Substitutions in a minibinder against a DUF6673 domain-containing protein

The binder covered a mostly helical face of a DUF6673 domain-containing protein from Eubacteriales. Methionine, phenylalanine and aliphatic side chains made much of this surface hydrophobic, with a polar loop and several charged residues around it. All structures and effects described here were computed, and none was confirmed by experiment.

Target sequence: MIRILGEEFELDTMDLDVSENIEKEMNRVPERLNNINGNVTRSQAIRETVNIVSDCFNGILGEGASKKIFKDKVNLKLAMKAFEELAIGIREEDAEVEKELDESIKKYSPNRVTRRNSNHQNKKNYNNKHNKK

Starting binder, 73 residues with two helices: QNLERIADTLLGQAFDTLDSIADLEEQIEEVKEAGSGEGAQKIIAELREKASGKRKLYLYLLAKIFSTFISMQ

Predicted complex (target, then binder):
Amino acid sequence: MIRILGEEFELDTMDLDVSENIEKEMNRVPERLNNINGNVTRSQAIRETVNIVSDCFNGILGEGASKKIFKDKVNLKLAMKAFEELAIGIREEDAEVEKELDESIKKYSPNRVTRRNSNHQNKKNYNNKHNKK
Amino acid sequence: QNLERIADTLLGQAFDTLDSIADLEEQIEEVKEAGSGEGAQKIIAELREKASGKRKLYLYLLAKIFSTFISMQ
């Protein structure tokens, strides 16, 4: 569950198709900003930015997502806050999956050395899985 | 944290850049009101070029901010 400006969305960050679409859509935002050409007023610059961010949300969360998030407001600060919340929300979903996996590993391997991430454990029990990973 | 501080700094610069664009737009309108000759048109063209440079800076700063958010992912 990811919350964007108070609105909640389901996003399965572990699904490959979803993950690839997230990468594509989020990376398009800075790319589209760098490719805008022509003169802008201050208000046009804000509108173009919010439109690009809105397209990203619709592409990731589905048609109508940007309307649900931004309602009737075209506001640069809200667009940037929403994008930040999306990035943090994805990170937090990924971290929760990592936490659940680590807890499962501990349940099935109670004698593992706590620093196994980068260090060896002295393995006296060959039937236990070597987790140098 | 460091990424959030970087994004905040860049955001402040982006807002300063938007304000600079608005100032240049006001200057263009002031020149239009003061005259319409070849001299006025040259000044307007120079102000528009400067505004274009500020627009590019704004978009670059925003692109860096969004890239920073993506990195926090």
């Amino acid at each position: 569950m990811i919350r964007i400006l108070g609105e909640e969305f389901e996003l399965d960050t572990m699904d490959l198709d979803v993950s690839e679409n997230i990468e594509k859509e989020m990376n398009r935002v800075p790319e589209r900003l760098n490719n805008i050409n022509g003169n802008v007023t201050r208000s046009q610059a804000i509108r173009e930015t919010v439109n690009i961010v809105s397209d990203c949300f619709n592409g990731i969360l589905g048609e109508g997502a940007s309307k649900k998030i931004f309602k009737d407001k075209v506001n640069l600060k809200l667009a940037m806050k929403a994008f930040e919340e999306l990035a943090i929300g994805i990170r937090e979903e990924d971290a929760e999956v990592e936490k659940e996996l680590d807890e499962s590993i501990k349940k099935y391997s109670p004698n593992r050395v706590t620093r196994r991430n980068s260090n060896h454990q002295n393995k006296k029990n060959y039937n236990n899985k070597h987790n140098k990973k | 944290q460091n990424l959030e501080r970087i994004a905040d700094t860049l955001l402040g610069q982006a807002f300063d850049t938007l304000d600079s664009i608005a100032d240049l737009e006001e200057q263009i309108e002031e020149v239009k009101e003061a005259g319409s000759g070849e001299g006025a048109q040259k000044i307007i063209a120079e102000l528009r070029e400067k505004a274009s440079g500020k627009r590019k800076l704004y978009l670059y700063l925003l692109a860096k901010i969004f890239s920073t958010f993506i990195s926090m992912q």

The starting binder served as the current lead until a mutant outranked it. Each mutant was built on the current lead and compared with it.

The first mutant changed isoleucine 70 to proline, late in the second helix, where the isoleucine lay against target Met26, Pro30 and Phe83. It ranked far lower. No reliable binding arrangement emerged, probably because proline lacks a backbone amide hydrogen and disturbed the helix.

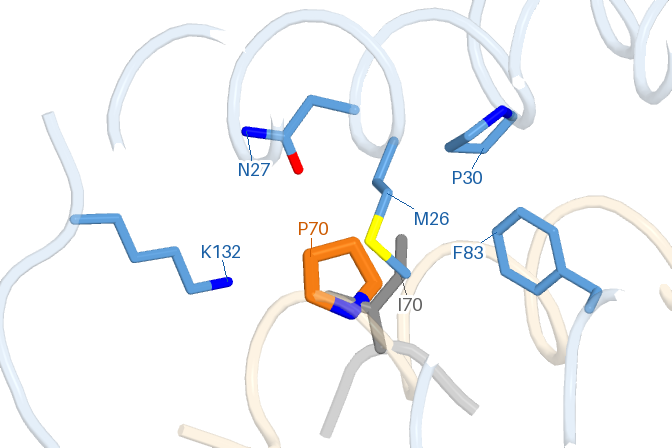
Isoleucine 70 to proline near target Met26, Pro30 and Phe83, with the old side chain gray, the new one orange and target residues blue. Only one of the repeated predictions is pictured each time, with dashes for its possible hydrogen bonds; some don't hold up in repeat predictions, and the text doesn't count them.

Leucine 18 to valine altered a first-helix residue that touched target Arg42 and Ile46. The modelled interaction got stronger, and this mutant became the current lead. Valine kept only Arg42, while binder Phe15 lost target Lys77 and binder Leu62 loosened from target Thr49 and Met80. These losses did not explain the gain.

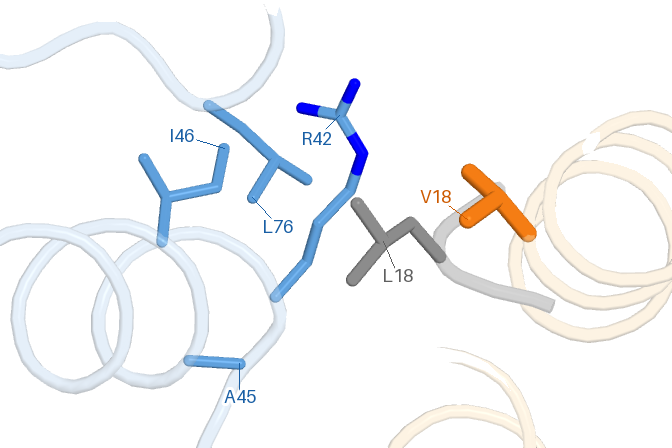
Leucine 18 to valine, with target Arg42 and Ile46.

Arginine 55 to valine replaced a second-helix residue that grazed Gly38, Val40 and Thr41 in the target loop. The mutant ranked far lower and could not be placed with confidence. The arginine's faint contacts offered little explanation.

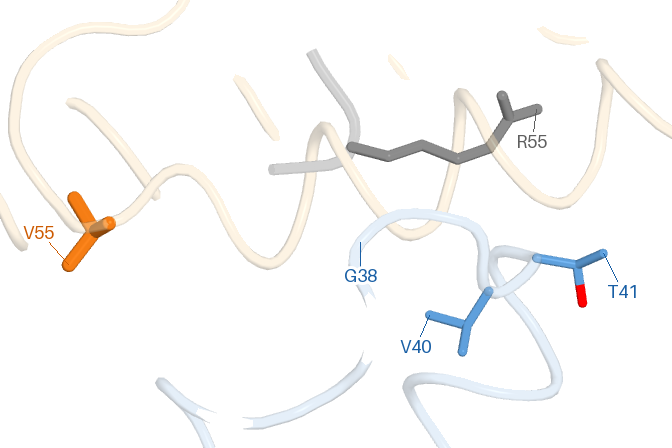
Arginine 55 to valine, overlaid on the earlier pose beside target Gly38, Val40 and Thr41.

The next mutant combined leucine 59 to phenylalanine, phenylalanine 69 to tryptophan and glutamine 73 to isoleucine. On the target, Leu59 had touched Ile36; Phe69 had covered Met80, Phe83 and Glu84; and the terminal Gln73 had met Met26, Ala87 and Ile90. The combination was expected to reduce affinity. Those contacts persisted and Phe59 added target Leu33, Val40 and Ala45, but binder Phe66 lost target Thr49. Extra bulk may have shifted the fit, though no single substitution could be blamed.

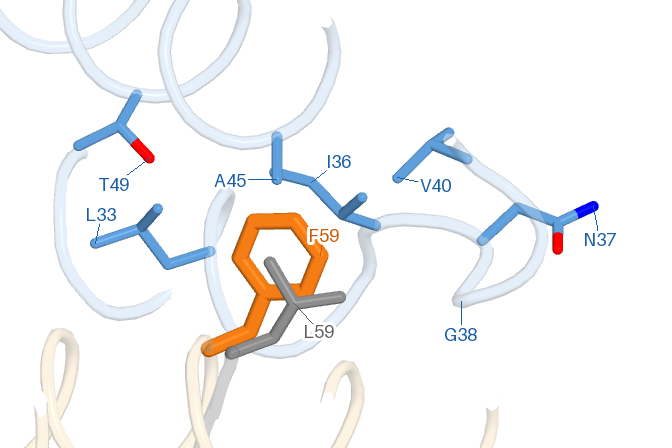
Leucine 59 to phenylalanine among target Leu33, Ile36, Val40 and Ala45.

Leucine 62 to alanine shortened a side chain in the middle of the second helix that brushed target Leu33, Thr49 and Leu76. The modelled interaction became much weaker. No dependable complex was predicted for this sequence, a result those light contacts did not account for.

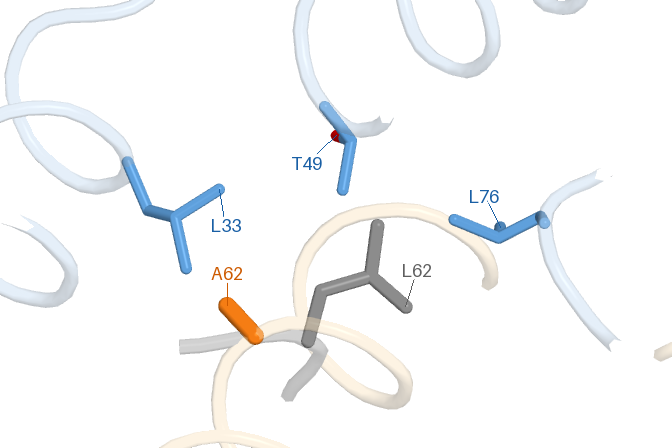
Leucine 62 to alanine, with target Leu33, Thr49 and Leu76.

Serine 52 to threonine, isoleucine 70 to tryptophan and glutamine 73 to glutamate came together. Ser52 had skimmed target Gly38 and Asn39, while the other two shared the hydrophobic patch around target Met26. This mutant ranked far below the current lead, with no convincing placement. A bulky ring or a charge may have suited that patch poorly, but the effects could not be separated.

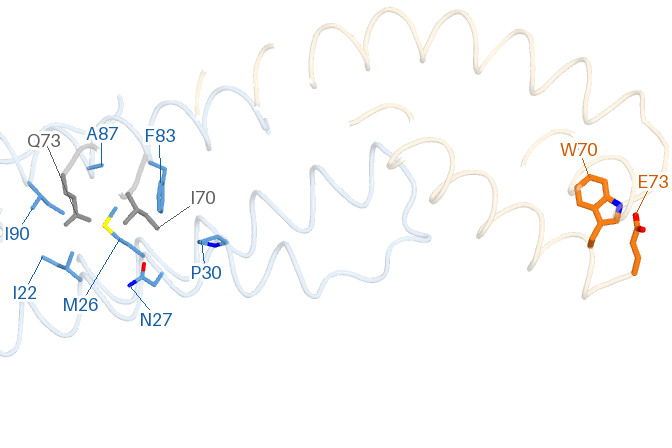
Isoleucine 70 to tryptophan and glutamine 73 to glutamate, overlaid on the earlier pose near target Met26, Phe83 and Ile90.

Phenylalanine 69 to arginine replaced the ring resting on target Met80, Phe83 and Glu84. Predicted affinity fell sharply. The binder found no reliable position, suggesting that a possible salt bridge to Glu84 could not replace aromatic packing.

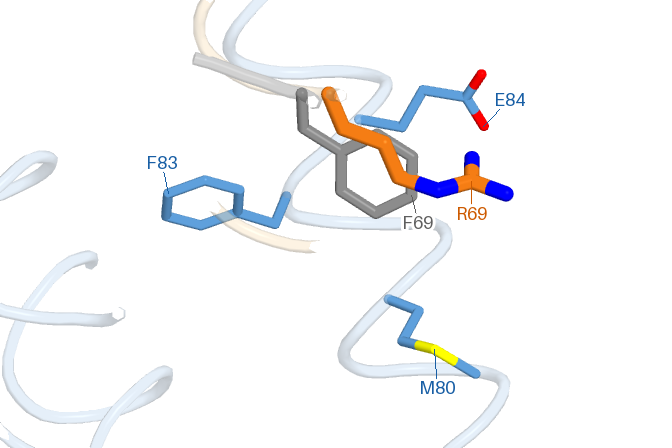
Phenylalanine 69 to arginine, overlaid on the earlier pose with target Met80, Phe83 and Glu84.

Glutamine 73 to asparagine took one methylene from the residue touching target Met26, Ala87 and Ile90. The mutant ranked far lower. Asparagine only grazed target Arg91, perhaps because it was too short to reach the nonpolar patch.

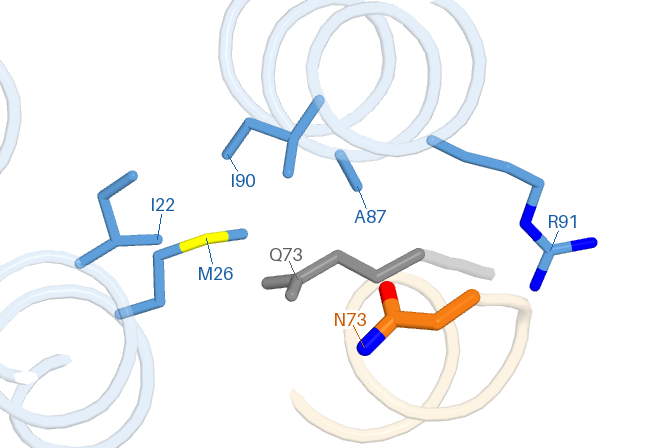
Glutamine 73 to asparagine, with target Met26, Ala87, Ile90 and Arg91.

Phenylalanine 69 to asparagine put a small amide where the ring had met target Met80, Phe83 and Glu84. The modelled interaction weakened greatly. Docking was uncertain, again consistent with a need for a broad hydrophobic side chain here.

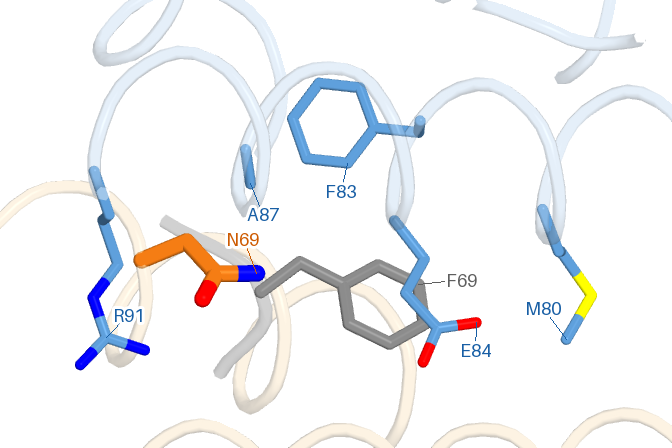
Phenylalanine 69 to asparagine beside target Met80, Phe83 and Glu84.

Another mutant joined glutamine 1 to serine, serine 20 to glutamate and arginine 55 to valine. Of the old residues, only Arg55 touched the target, lightly, at its loop. The mutant ranked higher and became the current lead. Val55 settled against target Gly38, and hydrogen bonds formed from binder Ser52 to the Gly38 backbone and from binder Lys56 to the backbone of target Asn34 and Ile36. Since Val55 alone had fared badly, one or both distant substitutions evidently mattered, although neither made steady contact.

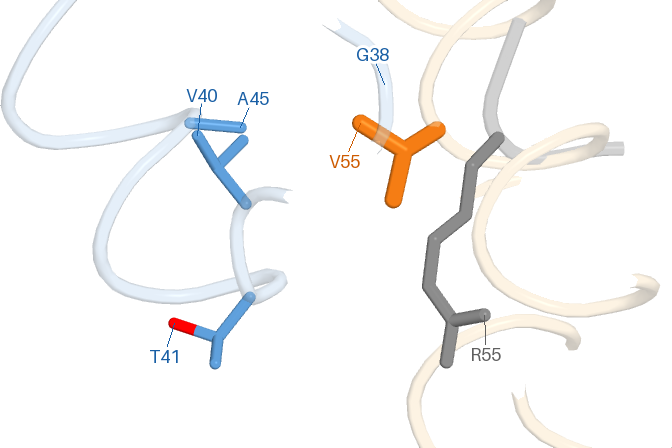
Arginine 55 to valine, with target Gly38, Val40 and Thr41.

Valine 18 to glutamine, isoleucine 70 to threonine and glutamine 73 to tyrosine followed. Their target partners had been Arg42 for Val18; Met26, Pro30 and Phe83 for Ile70; and Ala87 and Ile90 for Gln73. The ranking was essentially unchanged, and the current lead stayed. Gln18 kept Arg42, Thr70 made only glancing contact, and Tyr73 added target Ile22 and Met26, possibly offsetting that loss.

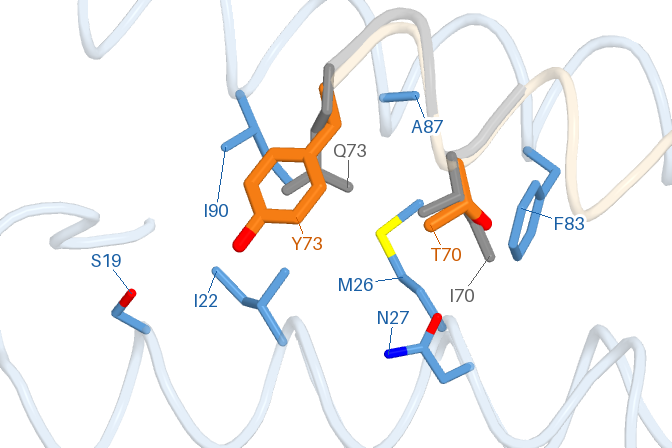
Glutamine 73 to tyrosine and isoleucine 70 to threonine near target Ile22, Met26, Phe83 and Ile90.

Glutamate 25 to glutamine was combined with valine 55 to glutamine and phenylalanine 69 to histidine. Glu25 had hydrogen-bonded to the backbone of target Arg42, Val55 had touched target Gly38, and Phe69 had covered target Met80, Phe83 and Glu84. The set was expected to reduce affinity greatly. Gln25 had no steady partner, Gln55 made only faint contacts, and His69 lost Met80. Any of these could have contributed.

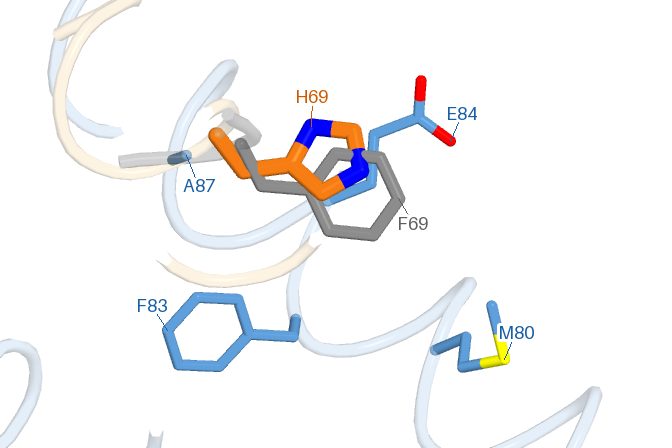
Phenylalanine 69 to histidine, with target Met80, Phe83 and Glu84.

Alanine 63 to phenylalanine enlarged a residue tucked against target Pro30 and Leu33. A much weaker modelled interaction resulted. The ring kept only Pro30, and binder Lys56 lost its hydrogen bonds to the target backbone, suggesting that the bulk displaced the helix.

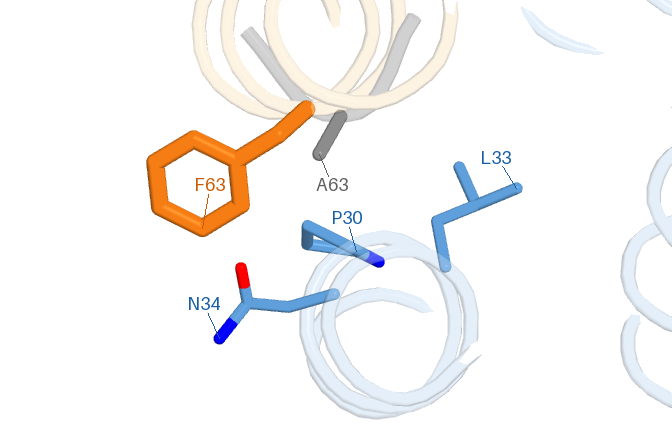
Alanine 63 to phenylalanine beside target Pro30, Leu33 and Asn34.

Leucine 62 to alanine was made in the current lead, where the leucine lay against target Thr49 and Leu76. The mutant ranked far higher and was carried forward. Alanine merely brushed target Leu33 and Met80, but binder Tyr58 gained a hydrogen bond to Thr49, and binder Phe15 and Ile65 reached Leu76 and Met80, respectively. Binder Lys56 lost its hydrogen bonds, and binder Ala63 lost Leu33. The small residue may have let its neighbours settle closer, although its earlier failure implied that this depended on the surrounding sequence.

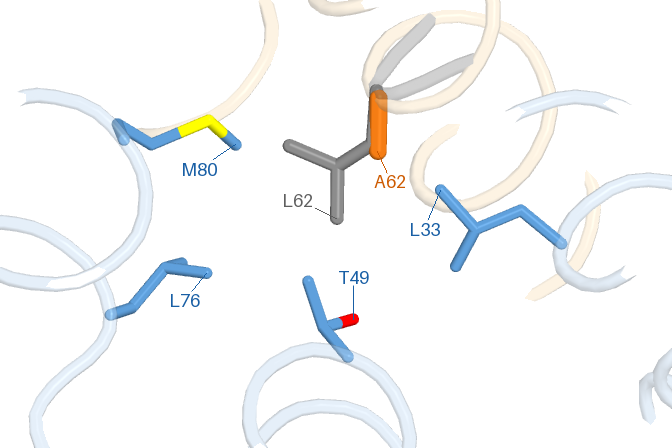
Leucine 62 to alanine among target Leu33, Thr49, Leu76 and Met80.

Serine 52 to glutamate replaced a residue hydrogen-bonded to target Asn39 and the backbone of Gly38. Predicted affinity stayed about level, and the substitution was not kept. Glutamate lay against both residues, perhaps making up for the hydrogen bonds through packing.

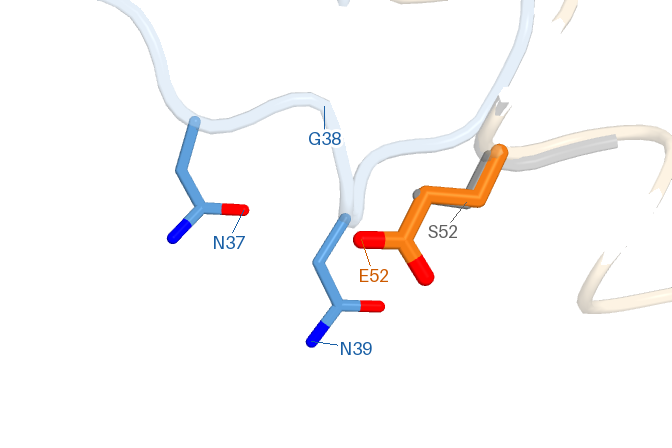
Serine 52 to glutamate, with target Gly38 and Asn39.

Valine 18 to arginine, alanine 62 to glycine and phenylalanine 69 to leucine were made together. On the target, Val18 had touched Arg42, Ala62 had grazed Leu33 and Met80, and Phe69 had covered Met80, Phe83 and Glu84. The modelled interaction got far weaker. Arg18 scarcely reached Arg42, Leu69 lost Met80, and binder Tyr58 lost its bond to target Thr49. Charge repulsion, a more flexible helix and the missing ring were all plausible causes.

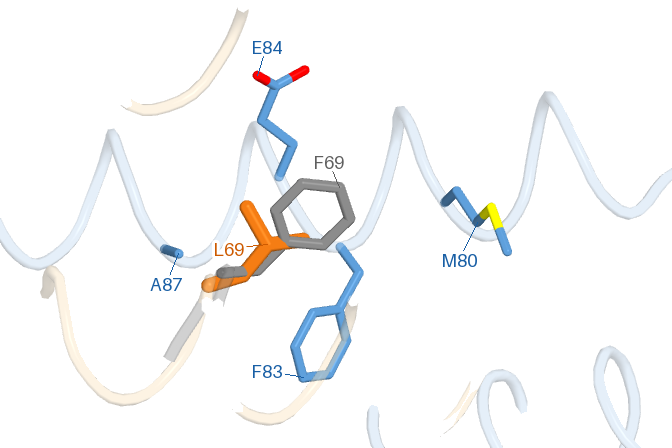
Phenylalanine 69 to leucine near target Met80, Phe83 and Glu84.

Valine 55 to phenylalanine and lysine 56 to arginine, both beside target Gly38, accompanied phenylalanine 66 to tryptophan. Phe66 had nestled among target Val29, Leu33, Thr49, Val53, Met80 and Phe83. The mutant ranked far lower and gave no trustworthy complex. Tryptophan may have overfilled the pocket, though the other substitutions could also have been responsible.

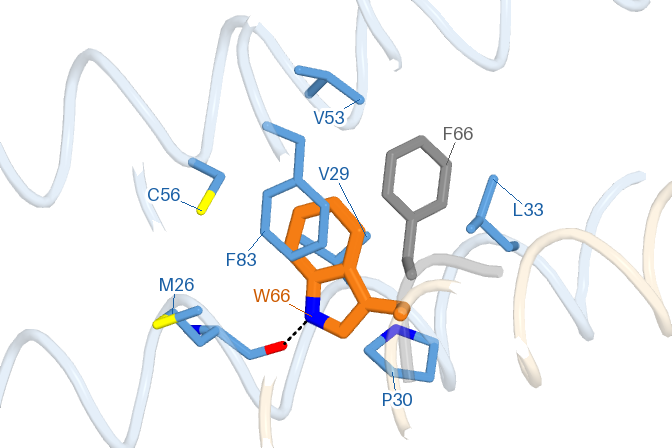
Phenylalanine 66 to tryptophan among target Val29, Leu33, Val53 and Phe83.

Serine 67 to glutamate changed a residue that lightly touched target Pro30. It was expected to reduce affinity sharply. The binder's placement became uncertain, possibly because a longer, charged side chain fitted poorly beside this nonpolar surface.

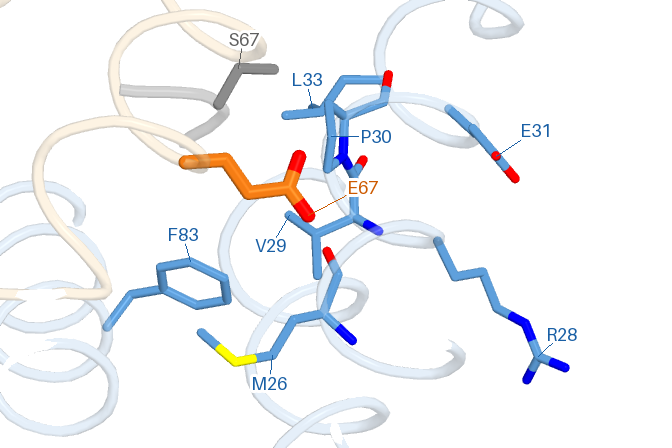
Serine 67 to glutamate, overlaid on the earlier pose near target Val29, Pro30 and Glu31.

The best design ranked far above the start and had a confidently predicted interface. It carried glutamine 1 to serine, leucine 18 to valine, serine 20 to glutamate, arginine 55 to valine and leucine 62 to alanine.

Final sequence: SNLERIADTLLGQAFDTVDEIADLEEQIEEVKEAGSGEGAQKIIAELREKASGKVKLYLYLAAKIFSTFISMQ

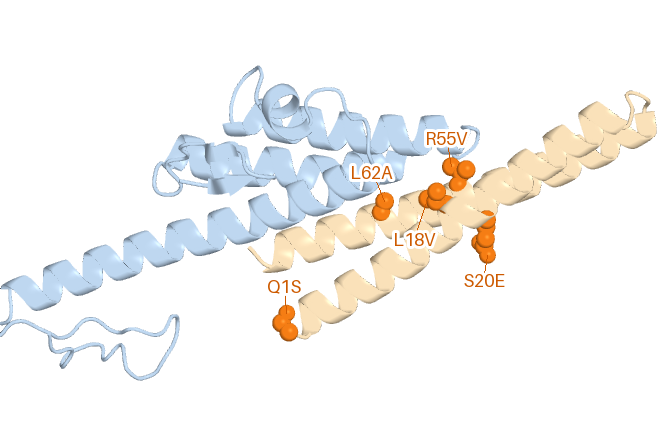
The final complex, with the target pale blue, the binder pale orange and side chains that differ from the start as orange spheres.

The predictions favored a binder whose second helix laid hydrophobic side chains around target Met80 and Phe83: Phe66 in the pocket, Phe69 beside it and Ile70 toward target Met26 and Pro30. Binder Tyr58, Glu25 and Ser52 supplied hydrogen bonds to target Thr49, Arg42 and the loop, although Ser52 was replaceable. Compact side chains were preferred at binder positions 18 and 63, while position 73 appeared to need enough length to reach target Ile90. Valine at 55 and alanine at 62 were favored only in combination with other substitutions. The predictions argued against proline at 70, polar or charged replacements at 69, a large ring at 63 and glutamate at 67.